# Nanobody substitutions against a DUF4365 domain-containing protein from Rhizobiaceae

Target sequence: MITVSHLQESLSIGYVTATAAAARINLSIKREHDYGVDGTFLAMAQRLQGIDADGNEEYRYVESGTKIDFQLKCTTNWEFRGANVAWKAKAQTYNDLVSRPAYAPLLLVLMCLPKDANDWLSATEQQLILKHCCYYAELTGPTLANENSSKLIEIPRANLLTPDAVLTLLSEMETKLAGMF

Starting nanobody, numbered sequentially along the chain: QVQLVESGGGLVQTGDSLRLSCAASGRTSSINGMGWFRQAPGKERELVAAILWSNGLPYYADFAKGRFTISRDNAKNMLYLRMSSLKPEDTAVYYCAASVNRVGLLRAEYYHYWGQGTQVTVSS

Here is the predicted structure of the unmutated complex.
Amino acid sequence: MITVSHLQESLSIGYVTATAAAARINLSIKREHDYGVDGTFLAMAQRLQGIDADGNEEYRYVESGTKIDFQLKCTTNWEFRGANVAWKAKAQTYNDLVSRPAYAPLLLVLMCLPKDANDWLSATEQQLILKHCCYYAELTGPTLANENSSKLIEIPRANLLTPDAVLTLLSEMETKLAGMF
Amino acid sequence: QVQLVESGGGLVQTGDSLRLSCAASGRTSSINGMGWFRQAPGKERELVAAILWSNGLPYYADFAKGRFTISRDNAKNMLYLRMSSLKPEDTAVYYCAASVNRVGLLRAEYYHYWGQGTQVTVSS
């Protein structure tokens, strides 16, 4: 029987994997040493490859080169505060999230689980329901000097991680990077 | 198959405004992005502006920012480019293009359907 912490991690990876698949993008989940990056959303596109023997254009599915690194956190200790989801992050986690340069940000993905583990996954013949949802944020600000402290983070509830949200984030990243030249 | 037909090009003077239109027909449900490209004689085709079809999120090339506006009408399958403060440097053939991609809309090789182009000429 796996630990509760490993169960939470596996459920959050399941959420992100299903979301990326529905967005029809590649997902890289890091299996090596954890240095603050848990995975990467990788944009996919169809690119003109050439003309076939019949004169028809041929397209190839490729990674477009646009990507977003993320850190995946899972918690039962969260709450709604009006239009926001509130969560206390450890200082190390917060510092990792705010220390990346603007051209390579680290996206927070927060899986908000119910307190009762019996509510985490419901499976029937008709549907599989994973509660509650992931929310995302790109955090900015100064690092915390005391690495034993914590930081209250508020994430807009509108930042619900959906297939369309992932595609929008990748599109916005692409335009941001194009503007740096 | 998608067909794109541009209209609204012509000869104008420096400082004038012009509105290009693009009518999309055929299997338009597969289109996730559209854009305007232009090509001056002896130059490479370049992006002017792009738009995500679902939510209207636009992108503009640096030369277009503040002067050009891309918009769409989902009900009529129309793409528009309003060009203001036109300069002789804007003289080119303008192409409407459509893509099945949600990302990669800044490069021509990621577009799948192209119009025949409409000439815009800006005189001094």

All structures and effects on binding described here are a model's predictions, and none has been measured.

## L105Y

Problem: In the starting design, the first reference, CDR3 residue L105 only grazes target E174. What does tyrosine do here?

Solution: The predicted effect is positive, and L105Y becomes the reference. Y105 also only grazes E174, but binder L52, W53 and S54 gain packing on target T175, L167 and T168, while binder R102 loses a backbone hydrogen bond to target S171. The benefit may therefore be indirect.

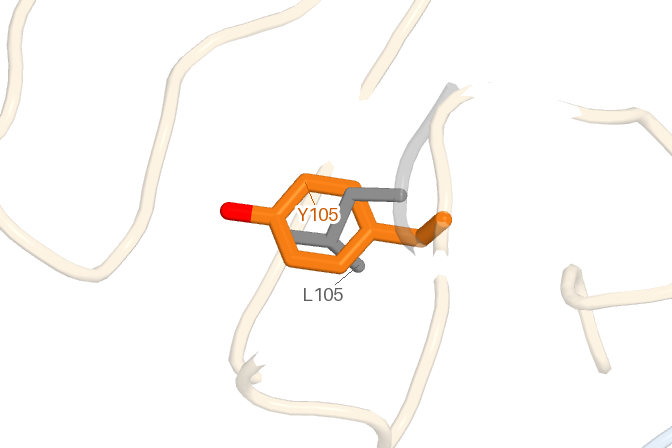
L105Y is shown with the old side chain gray and the new one orange; target residues, blue in other close-ups, are too distant to appear. Throughout, dashed lines are the polar contacts of just the one model drawn; the description keeps to bonds found in a majority of the models.

## R102Q/L106F

Problem: In CDR3, R102 forms a salt bridge with target D164, and L106 packs against target E174 and T175. How do glutamine and phenylalanine fare?

Solution: The pair is predicted to impair binding severely, and no reliable pose emerges. Losing the charge pair or crowding the target helix could each be responsible.

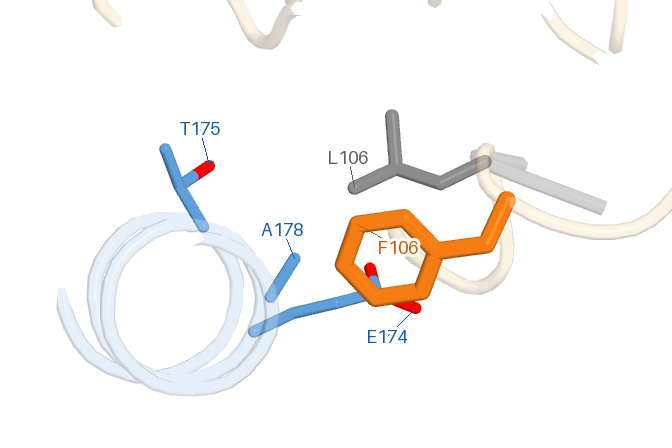
L106F is shown with target E174, T175 and A178.

## Y59K/V100L

Problem: Binder Y59, in CDR2, rests on target T175 and A178, while V100, in CDR3, brushes target Q46. What follows from lysine and leucine?

Solution: This mutant is far less likely to bind, by the model, which cannot place it with confidence. Lysine may be a poor replacement for a ring lying on a helix, though V100L could also contribute.

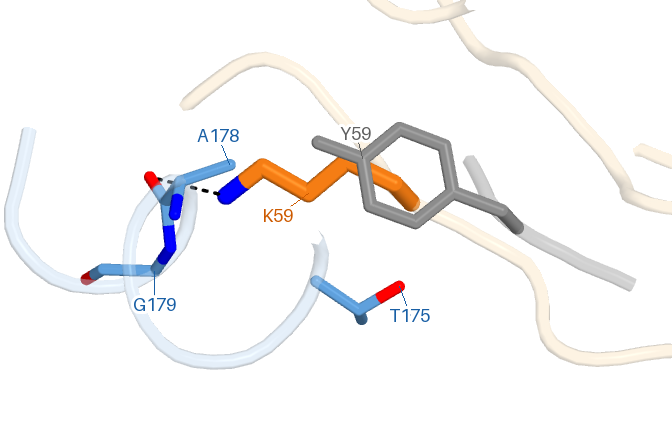
Y59K is shown with target T175, A178 and G179.

## W53Y/G104H

Problem: W53, in CDR2, packs on target D164 and L167, and the backbone of G104, in CDR3, hydrogen-bonds to target E174. What if they become tyrosine and histidine?

Solution: The predicted loss is large, and the binding mode becomes uncertain. Tyrosine offers less surface than tryptophan and histidine needs more room than glycine, but their effects cannot be separated.

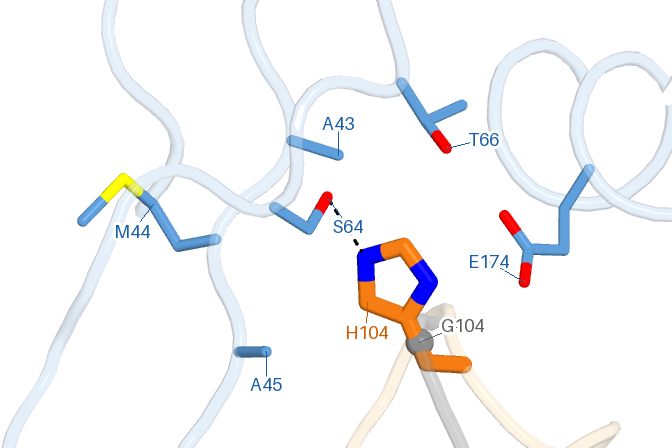
G104H is shown with target residues including M44, S64 and E174.

## N101H/R102F

Problem: Binder N101 sits against target A45 and hydrogen-bonds to the backbone of Q46, while its neighbor R102 pairs with target D164. How do two rings fare in this part of CDR3?

Solution: The predicted effect is strongly negative, with no dependable pose. The rings may fit poorly where the old side chains made polar contacts.

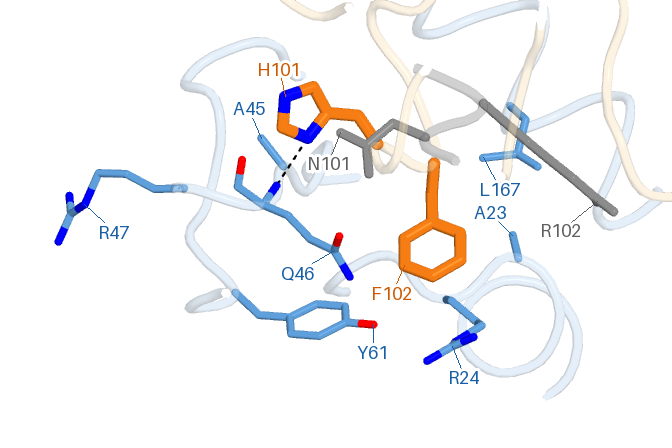
N101H/R102F is shown with target residues including A23, A45, Q46 and L167.

## Y110F

Problem: Y110, in CDR3, lies against target A45, Q46 and R47. Does its hydroxyl matter?

Solution: Predicted binding is essentially unchanged, so the reference keeps tyrosine. F110 covers the same residues and also reaches target V62, suggesting that the ring does the work.

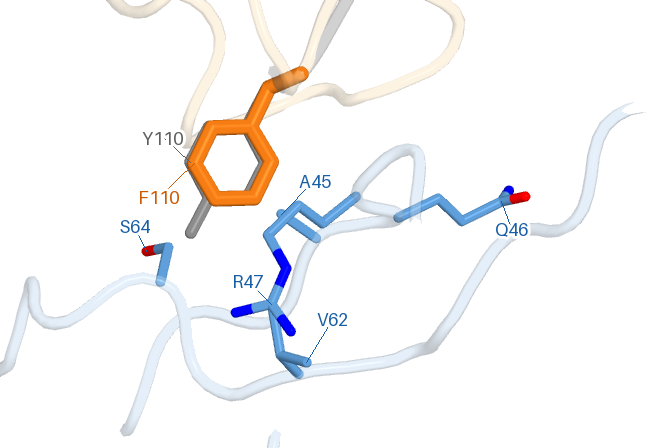
Y110F is shown with target A45, Q46, R47, V62 and S64.

## V100R/G104L

Problem: Binder V100 makes only glancing contact with target Q46, and G104 bonds through its backbone to target E174. What do larger side chains do at these CDR3 positions?

Solution: Together they are predicted to improve binding, and both join L105Y in the reference. The pose shifts, with R100 hydrogen-bonding to target Q46 and the L104 backbone to target S171. In CDR2, the packing by L52, W53 and S54 gives way to an N55 hydrogen bond with target T168 and L57 packing on target S171 and E172. Arginine's reach and polar tip plausibly help, but neither substitution is tested alone.

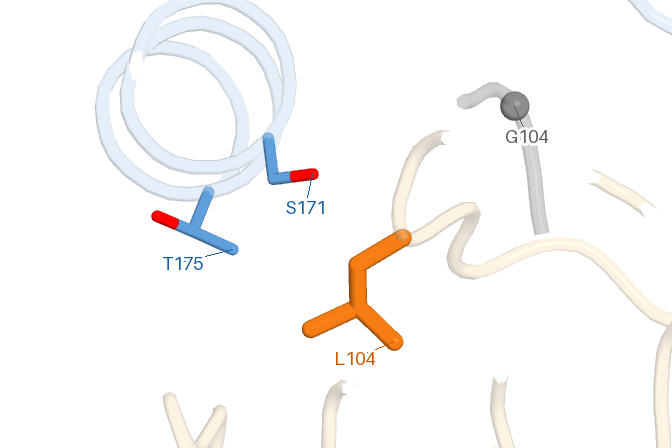
G104L is shown with target S171 and T175, with the old binder laid onto the new pose.

## N101D/R102N

Problem: Binder N101 packs on target A45 and Q46 and bonds to the Q46 backbone. R102 now hydrogen-bonds to the backbone of target A23 and packs on L167. What do aspartate and asparagine change?

Solution: The result is a predicted gain, and both substitutions enter the reference. D101 keeps the backbone bond and adds another to target Q46, while N102 preserves the arginine's contacts. Binder R100 gains a backbone bond to Q46 and packing on target Y59, and binder L57 moves onto target T168. A richer network around Q46 may explain the shared gain.

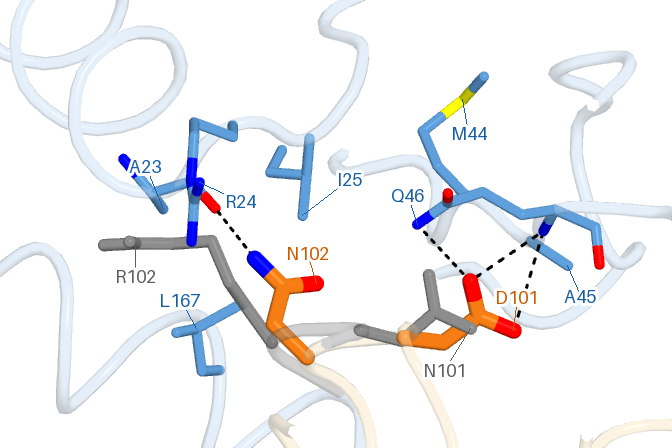
N101D/R102N is shown with target residues including A23, A45, Q46 and L167.

## L57R/N102R

Problem: L57, in CDR2, packs on target T168, and N102, in CDR3, contacts the target's A23 backbone and L167. What happens with arginine at both?

Solution: Binding is predicted to be greatly impaired. R57 forms a salt bridge with target E172 and R102 bonds to the target's A22 backbone, but binder L104 loses its packing on target S171. The new charge pair apparently cannot make up for the disturbed fit.

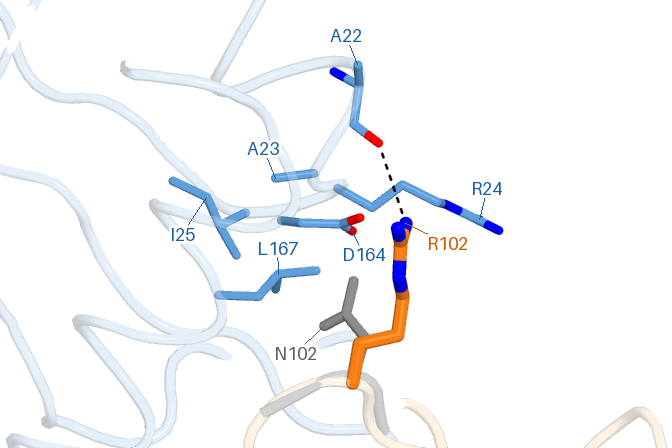
N102R is shown with target residues including A22, A23 and L167.

## L52Y/N102R

Problem: L52, in CDR2, skims target S171, while binder N102 bonds to the target's A23 backbone and rests on L167. How does tyrosine combine with arginine?

Solution: The predicted effect is negative. Y52 packs on target L167, and R102 keeps its predecessor's contacts but comes close to target R24, where like charges may repel. Binder L57, D101 and L104 lose contacts with target T168, Q46 and S171, respectively. Either substitution could be responsible.

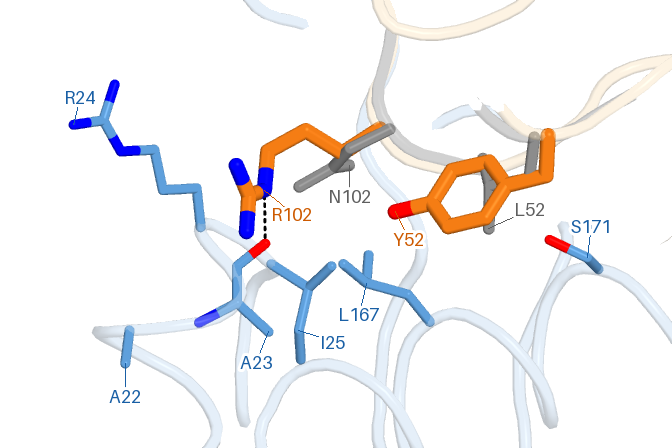
L52Y/N102R is shown with target residues including A23, R24, L167 and S171.

## N55Q/L104H

Problem: N55, in CDR2, hydrogen-bonds to target D164 and T168. L104, in CDR3, packs on target S171 and bonds to it through the backbone. What do glutamine and histidine do?

Solution: By the model, the mutant is much less likely to bind, and its placement is unresolved. The longer amide may overshoot its partners. Histidine at 104 also features in the large predicted loss of W53Y/G104H, which makes it a suspect, though it is never isolated.

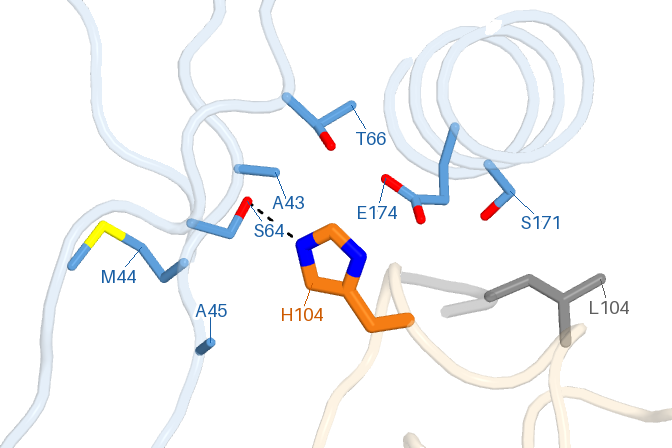
L104H is shown with target residues including S64, S171 and E174.

## D101L/Y105K

Problem: Binder D101 hydrogen-bonds to target Q46. Y105 by now bonds to target S64 and the M44 backbone, and packs on A45, S64 and E174. How do leucine and lysine compare?

Solution: They bring a large predicted loss. L101 packs on target A45 and Q46 without hydrogen bonding, and K105 is left with a salt bridge to target E174. Binder R100 and H112 also lose backbone-mediated bonds with Q46, so the polar network seems to unravel.

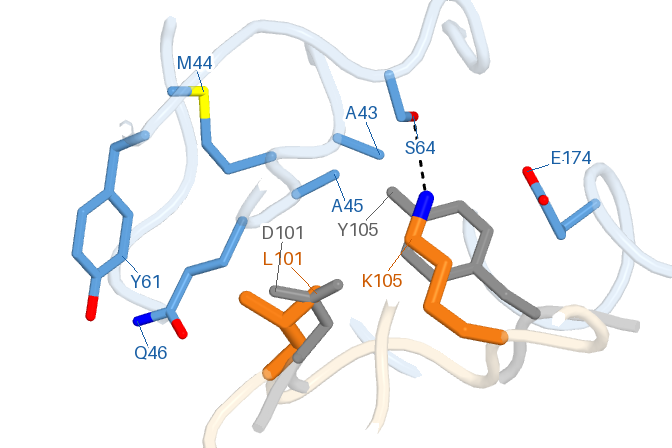
D101L/Y105K is shown with target residues including M44, Q46, S64 and E174.

## N102L/Y105R

Problem: Binder N102 contacts the target's A23 backbone and L167, while Y105 spans target M44, A45, S64 and E174. What comes of leucine and arginine?

Solution: Here the predicted effect is strongly negative. L102 packs on target R24 and gives up the A23 bond, while R105 forms a salt bridge with target E174. As with lysine, the charge pair probably cannot replace tyrosine's broad contacts, although both mutants carry a second substitution.

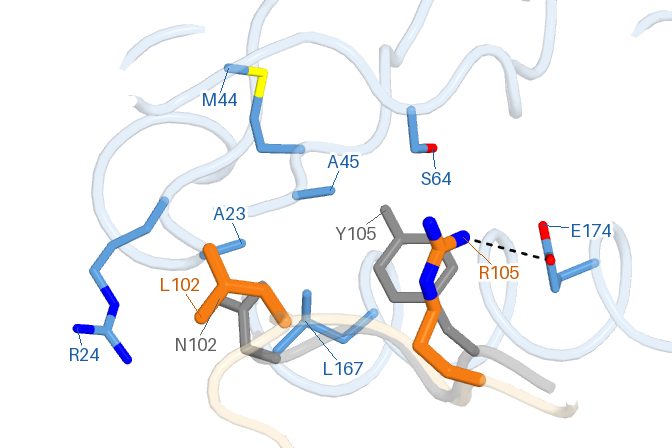
N102L/Y105R is shown with target residues including A23, R24, S64 and E174.

## L52Y

Problem: Binder L52 has only slight contact with target S171. What does tyrosine do on its own?

Solution: It is predicted to impair binding sharply. Y52 merely brushes target L167, T168 and S171, while binder L57, R100 and Y113 lose contacts with target T168, Q46 and E57. The ring may nudge the nanobody out of position. The loss exceeds that of L52Y/N102R, so R102 need not be the cause there.

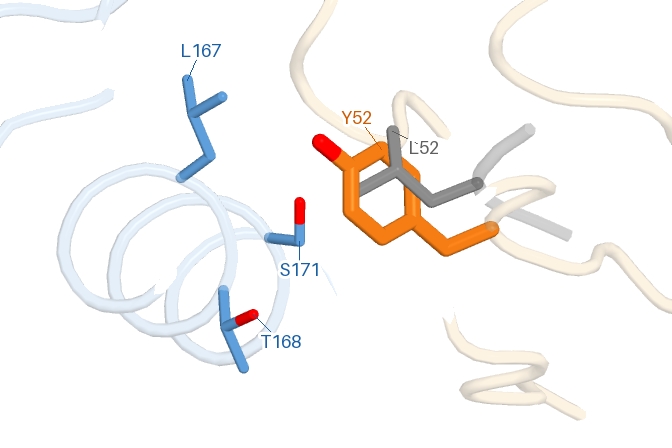
L52Y is shown with target L167, T168 and S171.

## P58T

Problem: P58, in CDR2, has no persistent contact with the target. Does threonine make a difference?

Solution: The mutant is less likely to bind, by the model. T58 makes no lasting contact either, so contacts do not explain the result. Proline's rigidity may help shape the loop.

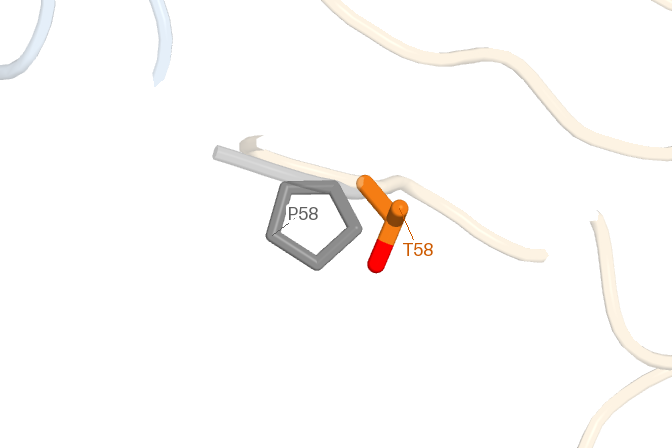
P58T is shown with no target residue near enough to draw.

## Y110L

Problem: Binder Y110 now packs on target A45. How does leucine serve in its place?

Solution: The outcome is a predicted loss. L110 hardly reaches A45, and binder N55 loses its bond to target T168, despite new polar contacts from binder R107 to target S64, T66 and E174. Since phenylalanine is neutral in an earlier reference, a ring seems useful here.

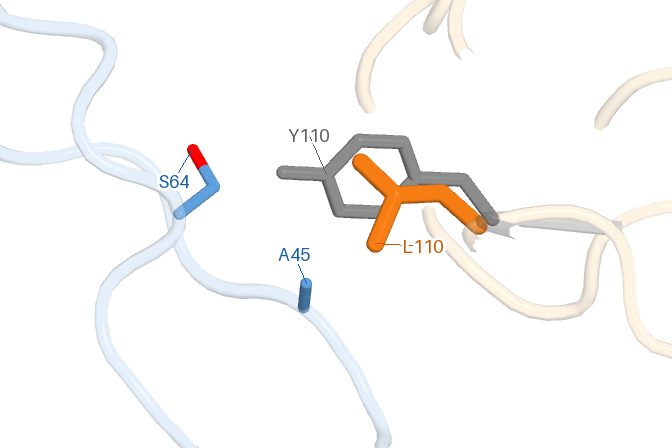
Y110L is shown with target A45 and S64.

## The resulting design

The best design carries V100R/N101D/R102N/G104L/L105Y. It has a confidently modelled interface and a large predicted gain over the start.

Final sequence: QVQLVESGGGLVQTGDSLRLSCAASGRTSSINGMGWFRQAPGKERELVAAILWSNGLPYYADFAKGRFTISRDNAKNMLYLRMSSLKPEDTAVYYCAASRDNVLYLRAEYYHYWGQGTQVTVSS

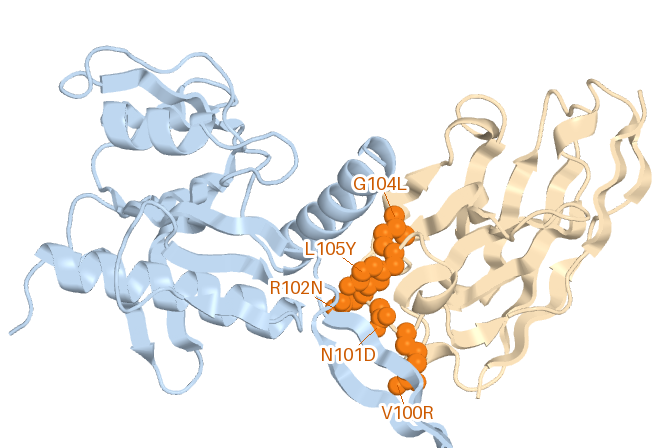
The final complex is shown with the target pale blue, the binder pale orange and the substituted side chains as orange spheres.

## What the target wants from a binder

The predictions favor a CDR3 that bridges the target's M44–Q46 strand and its D164–T175 helix. Along the strand, they favor hydrogen bonding to target Q46 from a long R100, a short D101 and H112, with tyrosine at 105 reaching target M44 and S64 and an aromatic ring at 110 over target A45. Binder N102 supplies a compact amide for the target's A23 backbone, and Y113 bonds to target E57 and Y59.

Along the helix, the favored design packs with nonpolar V103, L104 and L106, supported by L57 and Y59 from CDR2, while N55 bonds to target D164 and T168.

The predictions most directly disfavor tyrosine at binder position 52, threonine at 58 and leucine at 110. Paired substitutions also cast doubt on histidine at 104, leucine at 101 or 102, and trading the packing at 57 or 105 for a salt bridge.